User: The target is a bacterial PspA-associated domain-containing protein.

Target sequence: MIVRIATEGQYKLADEAADRLNKLDNDAVAAAEAGDEPRFLELFAQIISVIRTEGTPLPADELHGSDVIVPPPDTSYEEARHEFTGDGLIPG

Starting nanobody binder, numbered sequentially like the target: QLQLVESGGGLVQAGGSMRLSCAASRNIANYWVGWHRQAPGKQRELVAMIDYGDTEFADSVKGRFTISRDNTKNTVYLQMNSLKVEDTAVYYCAARKFMKTGTYWGQGTQVTVSS

Backbone model:
């Protein structure tokens, strides 16, 4: 799975990390729907951390299509919560 | 549903310039937008992208192409300068919403660079 963090770059995630990311996304969607800002921001930070620490960075000079694009890490709660809706990141 | 319509393609002499437009049916300020091209018998390749204010380019077009966004018109532009015959392709606009796996595609616009 190739994930881009907007304004930052691309990472390759193995299946185990992709599964953790999908679970965190589902939890973040639930927090956003509940209006739970502290919980949502914690989960958004964990999403970024999983990508950065468990992913393998792809070189910046390799322009690739991504499977998923994540909002910039400094995105405000009001902006970020609108991107977390409905379906999980990984189909199926 | 988001609809994307490319325009501005056509025939141009090598060394010339051309500007492509990608008009969206709604606000795409928070979308990743990319220009792809497909030459005859080749695979489609991403040549330029913009997310927020950040841009990236394929090595084959770096320094010759620029990309910009006008959010008041829901439009993304690809400015192509110093065109080469090998830039001949159908050019496609693509947009991706954050945290989603789907891609929205336009129908494409033909660019033909003649020597």

All structures and effects of substitutions here are inferred from computed predictions, not measured.

If you tried E56→D + F57→Y + M99→L in the binder, what outcome for binding would you anticipate?

Reply: A predicted decline. Binder E56 normally forms a salt bridge with target R4, F57 grazes target L63, and M99 in CDR3 nestles among target D25, V70, P71, F84 and L89. The substitutions are conservative, yet the variant cannot be placed reliably, and none can be blamed alone.

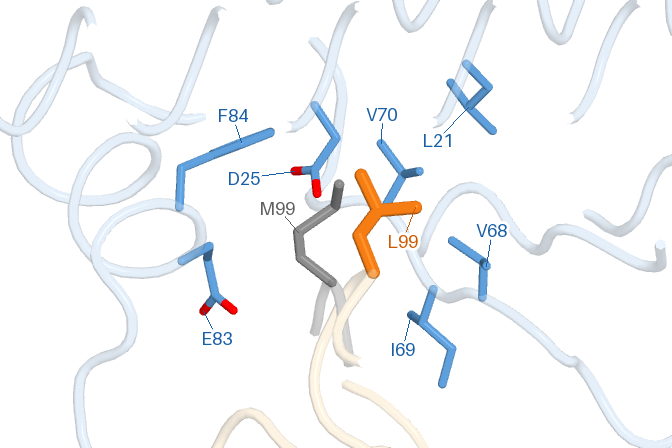
M99→L near target D25, V70 and F84, with the old side chain gray, the new one orange and target residues blue. These views use one predicted model apiece and draw its polar contacts as dashes; only those that persist from model to model count as bonds in the text.

User: Tell me whether D51→Y + D54→S + R96→L affects binding.

Reply: It seems to: predicted binding weakens. At the start, binder D51 and D54 contact target T7, while R96 hydrogen-bonds to the backbone of target S66 and D67. A leucine side chain cannot donate those bonds, which may contribute, but the new contacts are uncertain.

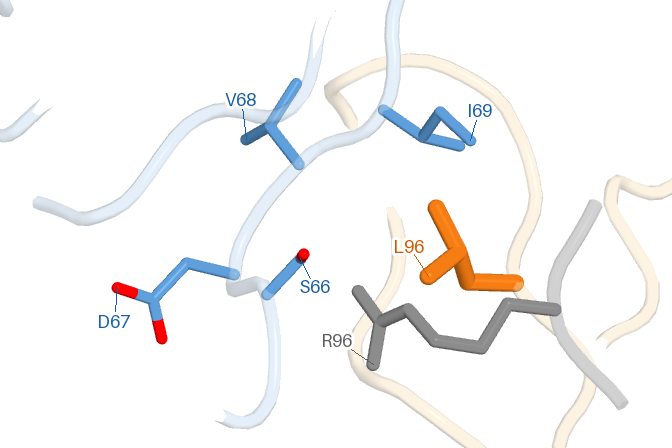
R96→L beside target S66, D67 and I69.

User: Classify the effect of D51→Q + M99→G on affinity: enhancing, neutral, or detrimental?

Reply: Detrimental, as modelled, with no dependable binding position. Glycine removes the side chain that fills a largely hydrophobic target pocket, and glutamine may disturb binder D51's hydrogen bond to the target T7 backbone. Either could matter.

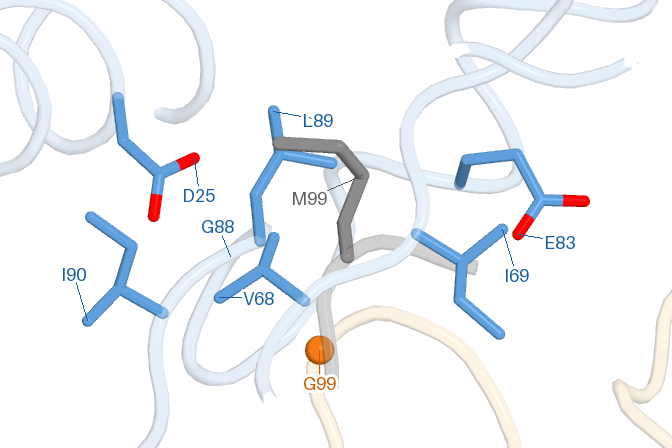
M99→G near target D25, I69 and L89.

User: Would the W32→E variant hurt the binder's grip on the target?

Reply: Yes, it is predicted to weaken binding in this sequence. Binder W32 in CDR1 rests against target I69. Losing that aromatic contact may be costly here, but the complex is too uncertain to show what glutamate does instead.

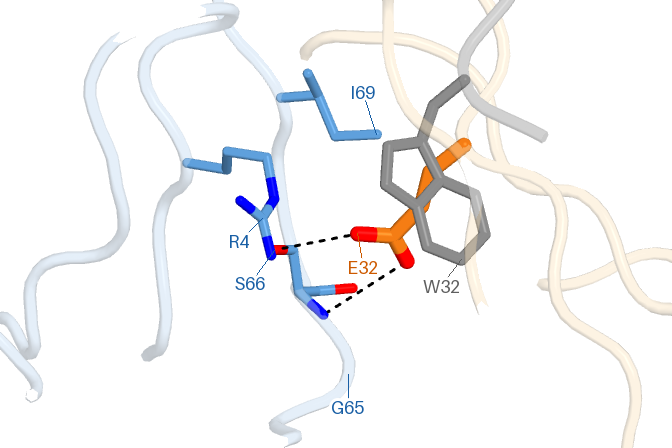
W32→E near target R4, S66 and I69.

User: What would you anticipate from D51→R + R96→H + T101→V?

Reply: A decline in predicted binding, with the binder's placement unresolved. Histidine may be too short for binder R96's bonds to the target backbone, and arginine at 51 would put positive charge near target R4. Binder T101 has only marginal contacts to lose.

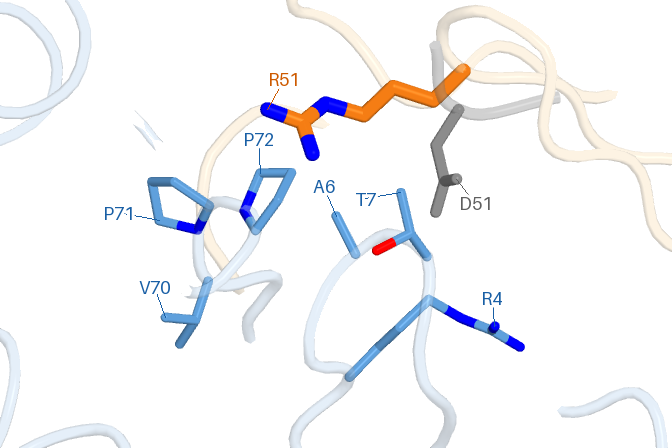
D51→R near target R4, A6 and T7, with the variant laid onto the starting design's pose.

User: Does Y52→L + M99→V affect binding?

Reply: It appears to: computed binding weakens. Binder Y52 lies against target P72, and M99 reaches target V70, P71 and F84. Smaller side chains may leave gaps at both sites, though no trustworthy structure confirms this.

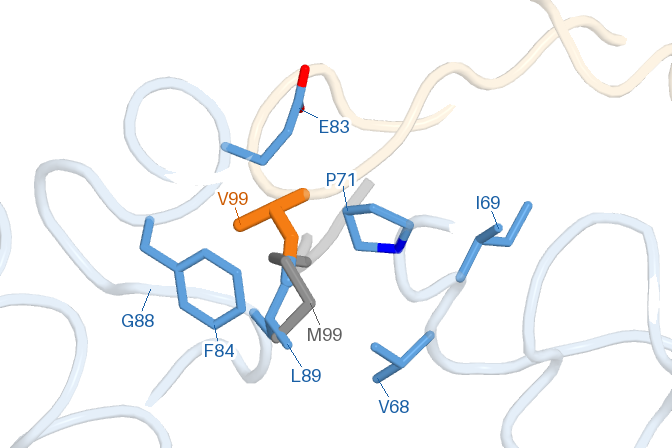
M99→V near target P71, F84 and L89.

User: Is F57→I + R96→S enhancing, neutral, or detrimental?

Reply: Detrimental to predicted affinity. Binder F57 hardly meets the target, so suspicion falls on serine, which probably cannot reach the backbone of target S66 and D67 as R96 does. The variant's own geometry is unclear.

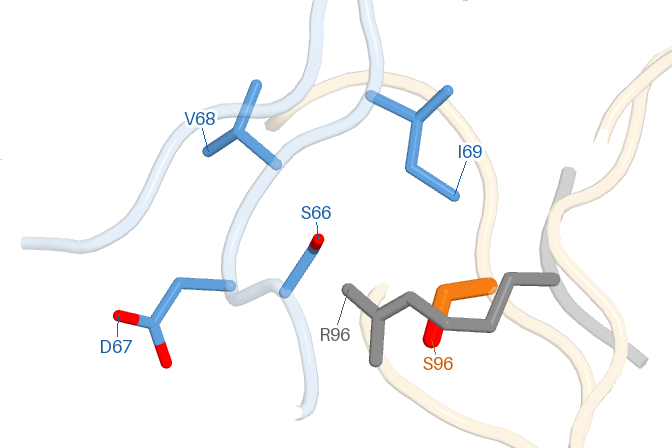
R96→S beside target S66, D67 and I69.

User: Would W32→S + Y52→F + T101→D hurt the grip?

Reply: Yes, binding is expected to weaken, and no clear arrangement emerges. Serine gives up binder W32's bulk against target I69, and aspartate at 101 could repel target D67. Phenylalanine keeps the ring that meets target P72. The starting design remains the parent sequence, the best so far.

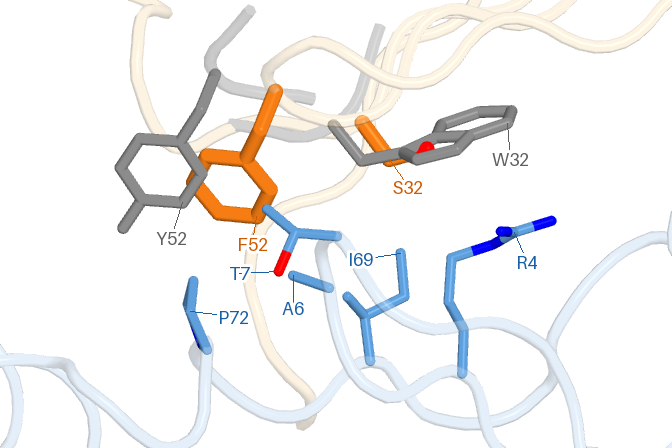
Y52→F and W32→S near target R4, I69 and P72.

User: If you tried R96→K + F98→Y, what would you expect?

Reply: A large predicted improvement, making this the parent sequence. Binder K96 keeps the hydrogen bond to the target D67 backbone and the contact with I69, but drops the bond to S66. Binder Y98 still meets target I69, P71 and E83, though not A6. Elsewhere, binder T101 gains a bond to the target L89 backbone, while D51 loses its bond to target T7. CDR3 may sit better overall, but neither substitution can be credited alone.

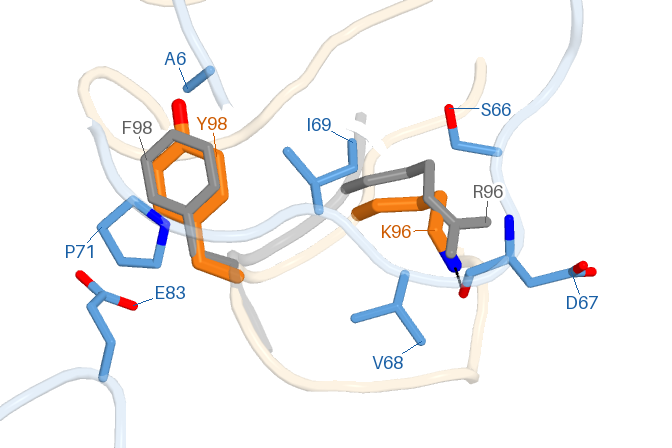
F98→Y and R96→K near target D67, I69, P71 and E83.

User: Tell me whether W32→E affects binding in this parent sequence.

Reply: It seems to: predicted binding improves, and the substitution is carried forward. Binder E32 retains contact with target I69, adds a salt bridge to target R4, and hydrogen-bonds to the side chain and backbone of target S66. Binder E56 gives up its own bridge to R4, while binder N30 gains a hydrogen bond to target E83. The same substitution fares worse in the starting design, so its benefit probably depends on the altered CDR3.

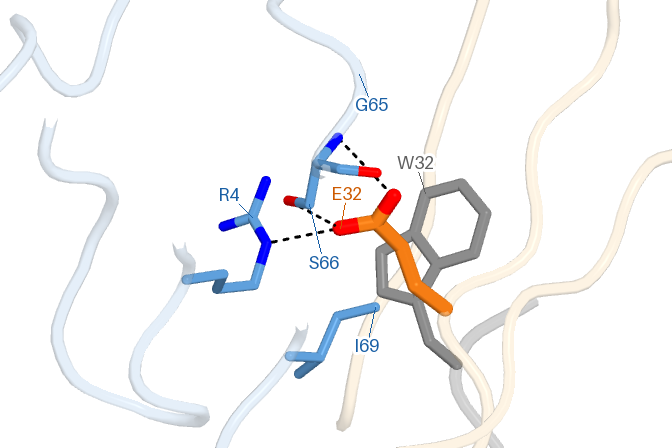
W32→E beside target R4, S66 and I69.

User: How would you classify E32→D + M49→K?

Reply: Strongly detrimental in the prediction, leaving no credible bound position. Binder E32 and M49 both contact target R4 in the parent sequence. The shorter aspartate may miss R4 and S66 on the target, while lysine brings a like charge close to that arginine.

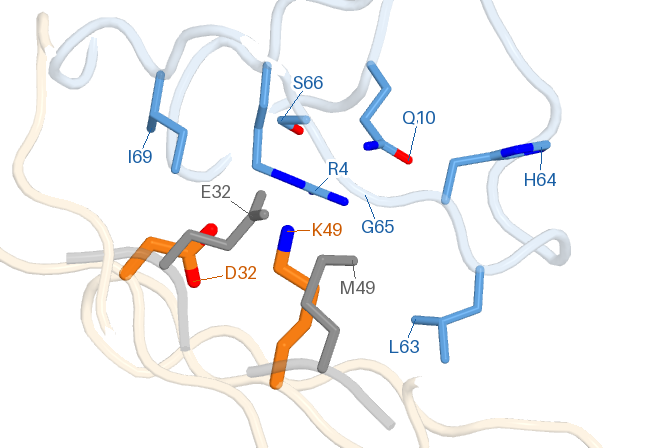
E32→D and M49→K near target R4, L63 and S66.

User: Would K100→H hurt the grip?

Reply: Yes, modelled binding weakens. Binder K100 only skims the target, including acidic D67, E83 and D87, and histidine also makes little contact. Binder N30 loses its hydrogen bond to target E83 and binder Y52 leaves target P72, although D51 gains a salt bridge to target R4. These mixed shifts offer no clear cause.

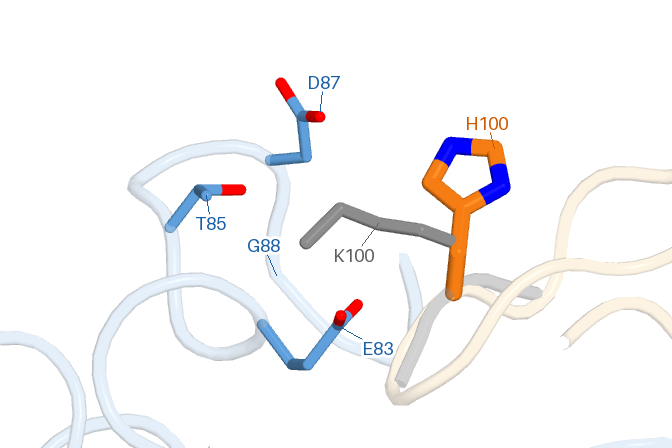
K100→H near target E83, T85 and D87.

User: What outcome would you anticipate for E56→D + F57→Y?

Reply: Essentially no predicted change, so the parent sequence stays. Binder D56 keeps contact with target L63 while losing target D61, and Y57 brushes L63 just as phenylalanine does. Both positions seem to tolerate these conservative substitutions here.

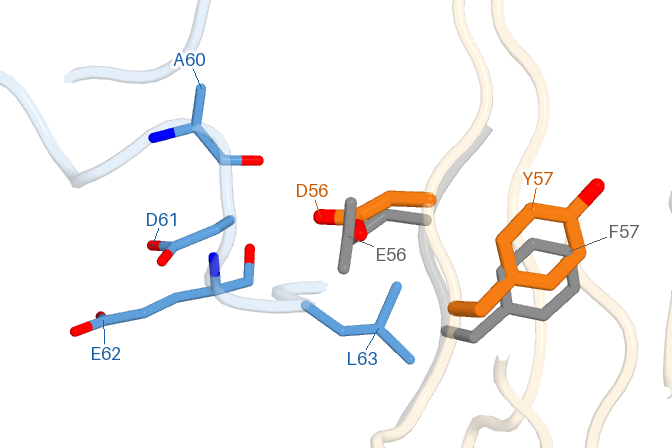
E56→D and F57→Y beside target D61 and L63.

User: Tell me whether F57→Y + K100→M affects binding.

Reply: It seems to: predicted binding weakens sharply. Both binder positions are peripheral before and after, and binder Y98 even gains contact with target V70 and P72, so the contacts do not explain the drop. Since F57→Y is tolerated alongside E56→D, K100→M is the likelier cause.

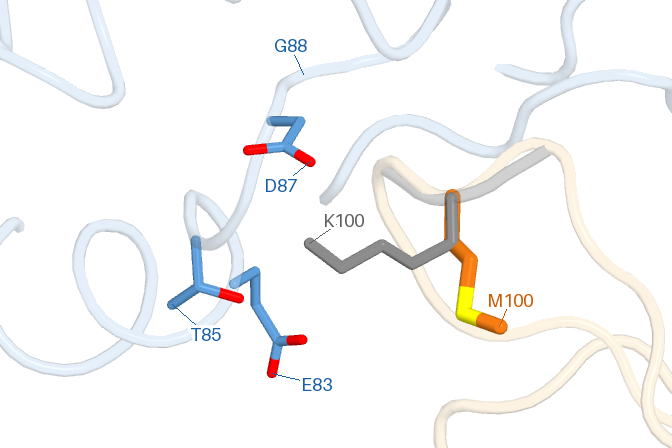
K100→M near target E83, T85 and D87.

User: Classify M49→Q + E56→L + M99→V: enhancing, neutral, or detrimental?

Reply: Strongly detrimental to computed affinity. Binder V99 keeps the backbone hydrogen bond with target I69 but loses methionine's contacts with target V70, P71, E83 and L89. Binder Q49 adds hydrogen bonds to target R4 and the H64 backbone, and L56 preserves contact with target D61 and L63. Short, branched valine underfilling the pocket is a plausible cause, though it is not isolated.

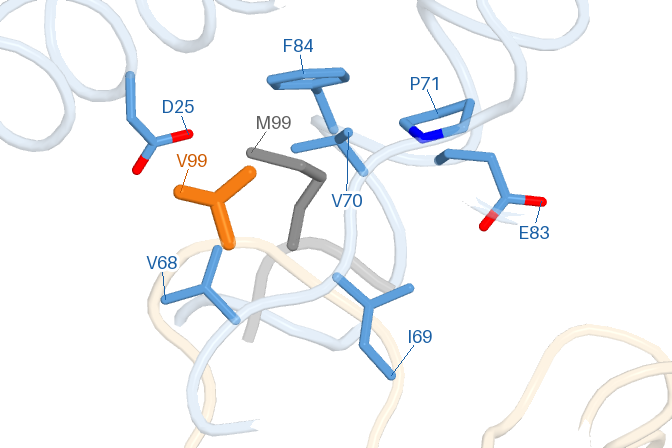
M99→V among target D25, V70, P71 and F84.

User: Would Y52→N + E56→N + K100→Y hurt the grip?

Reply: No, it is predicted to improve it, and this becomes the parent sequence. Binder Y100 settles against target D87, which lysine only grazes. Binder N52 lets go of target P72 and scarcely reaches T7, while N56 keeps target L63 but not D61. Elsewhere, binder D51 gains a salt bridge to target R4, M49 shifts from R4 toward target H64, and binder N30 and K62 lose hydrogen bonds to the target. The tyrosine's broad ring may help, but the gain belongs to the combination.

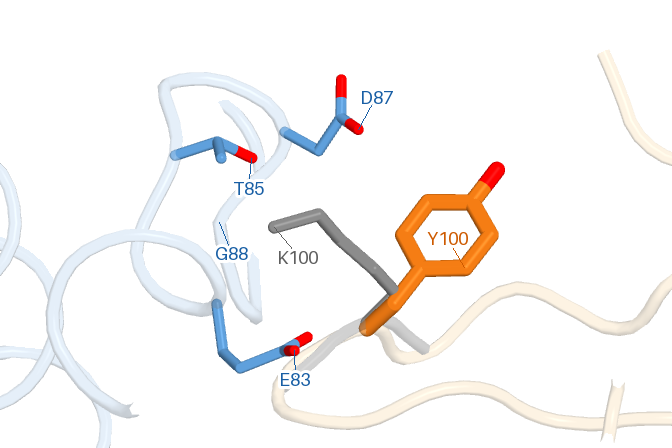
K100→Y near target E83, T85 and D87.

User: If you tried E32→N + M49→K + F57→Y, what would you anticipate?

Reply: A steep predicted decline, with no reliable picture of the complex. Neutral asparagine cannot reproduce binder E32's salt bridge to target R4, and lysine puts a charge where binder M49 rests against target L63 and H64. Either seems likelier to matter than the peripheral F57→Y.

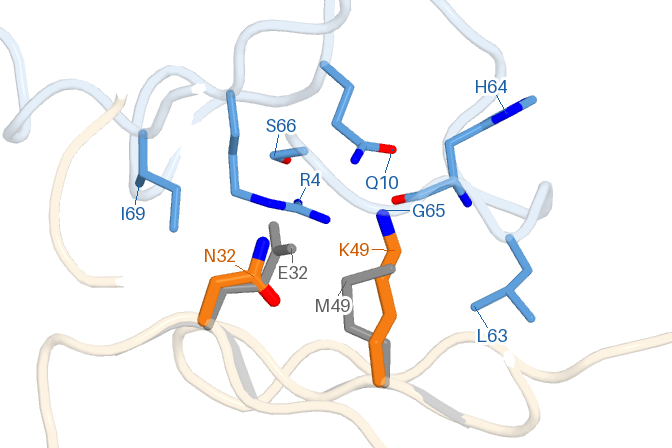
E32→N and M49→K near target R4, L63, H64 and S66, with the variant laid onto the parent sequence's pose.

User: Does T101→S affect how the binder binds?

Reply: It doesn't appear to: predicted binding holds steady, and the parent sequence is kept. Serine shares threonine's hydroxyl and retains both the contact with target L89 and the hydrogen bond to its backbone. It also meets target P91, while binder K97 loses a salt bridge to target D87.

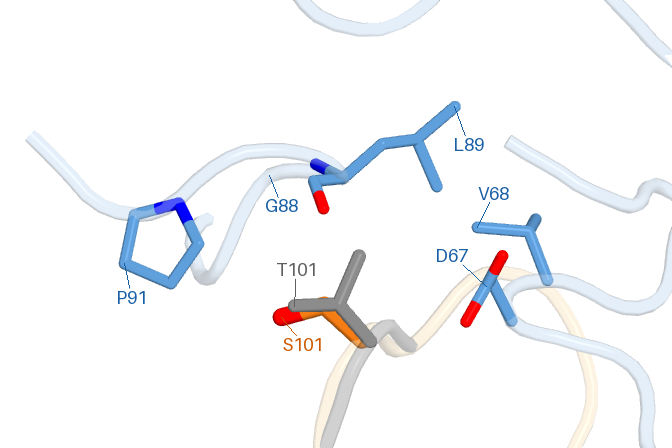
T101→S beside target L89 and P91.

User: Which design ranks best overall, and what does this target want from a binder?

Reply: The best carries W32→E + Y52→N + E56→N + R96→K + F98→Y + K100→Y. Its interface is confidently modelled, and its predicted binding is far better than the starting design's.

Its sequence: QLQLVESGGGLVQAGGSMRLSCAASRNIANYEVGWHRQAPGKQRELVAMIDNGDTNFADSVKGRFTISRDNTKNTVYLQMNSLKVEDTAVYYCAAKKYMYTGTYWGQGTQVTVSS

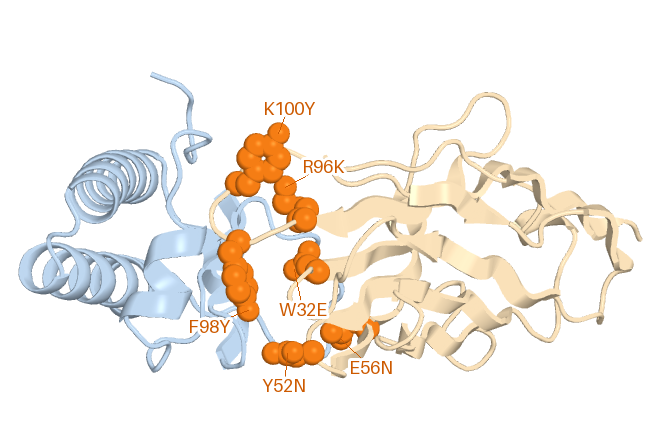
The whole final complex, with the target pale blue, the binder pale orange and side chains that differ from the start as orange spheres.

The predictions favor a CDR3 fitted along the target strand around I69. Binder K96 bonds to the target D67 backbone and aromatic Y98 covers target I69 through P72, a pair favored together. Long, flexible M99 reaches target V70, F84 and L89 while its backbone pairs with target I69. Binder K97 and Y100 meet target D87, and either threonine or serine at 101 suits the target L89 backbone.

With K96 and Y98 in place, the predictions also favor acidic side chains around target R4: binder E32, which also reaches target S66, and D51. Uncharged binder L46, M49 and N56 cover target L63, with some latitude at positions 56 and 57.

They disfavor variants with leucine, valine or glycine at binder position 99, leucine, histidine or serine at 96, histidine or methionine at 100, or lysine at 49 together with loss of E32. Most of those substitutions come in combinations, so their individual costs remain inferences.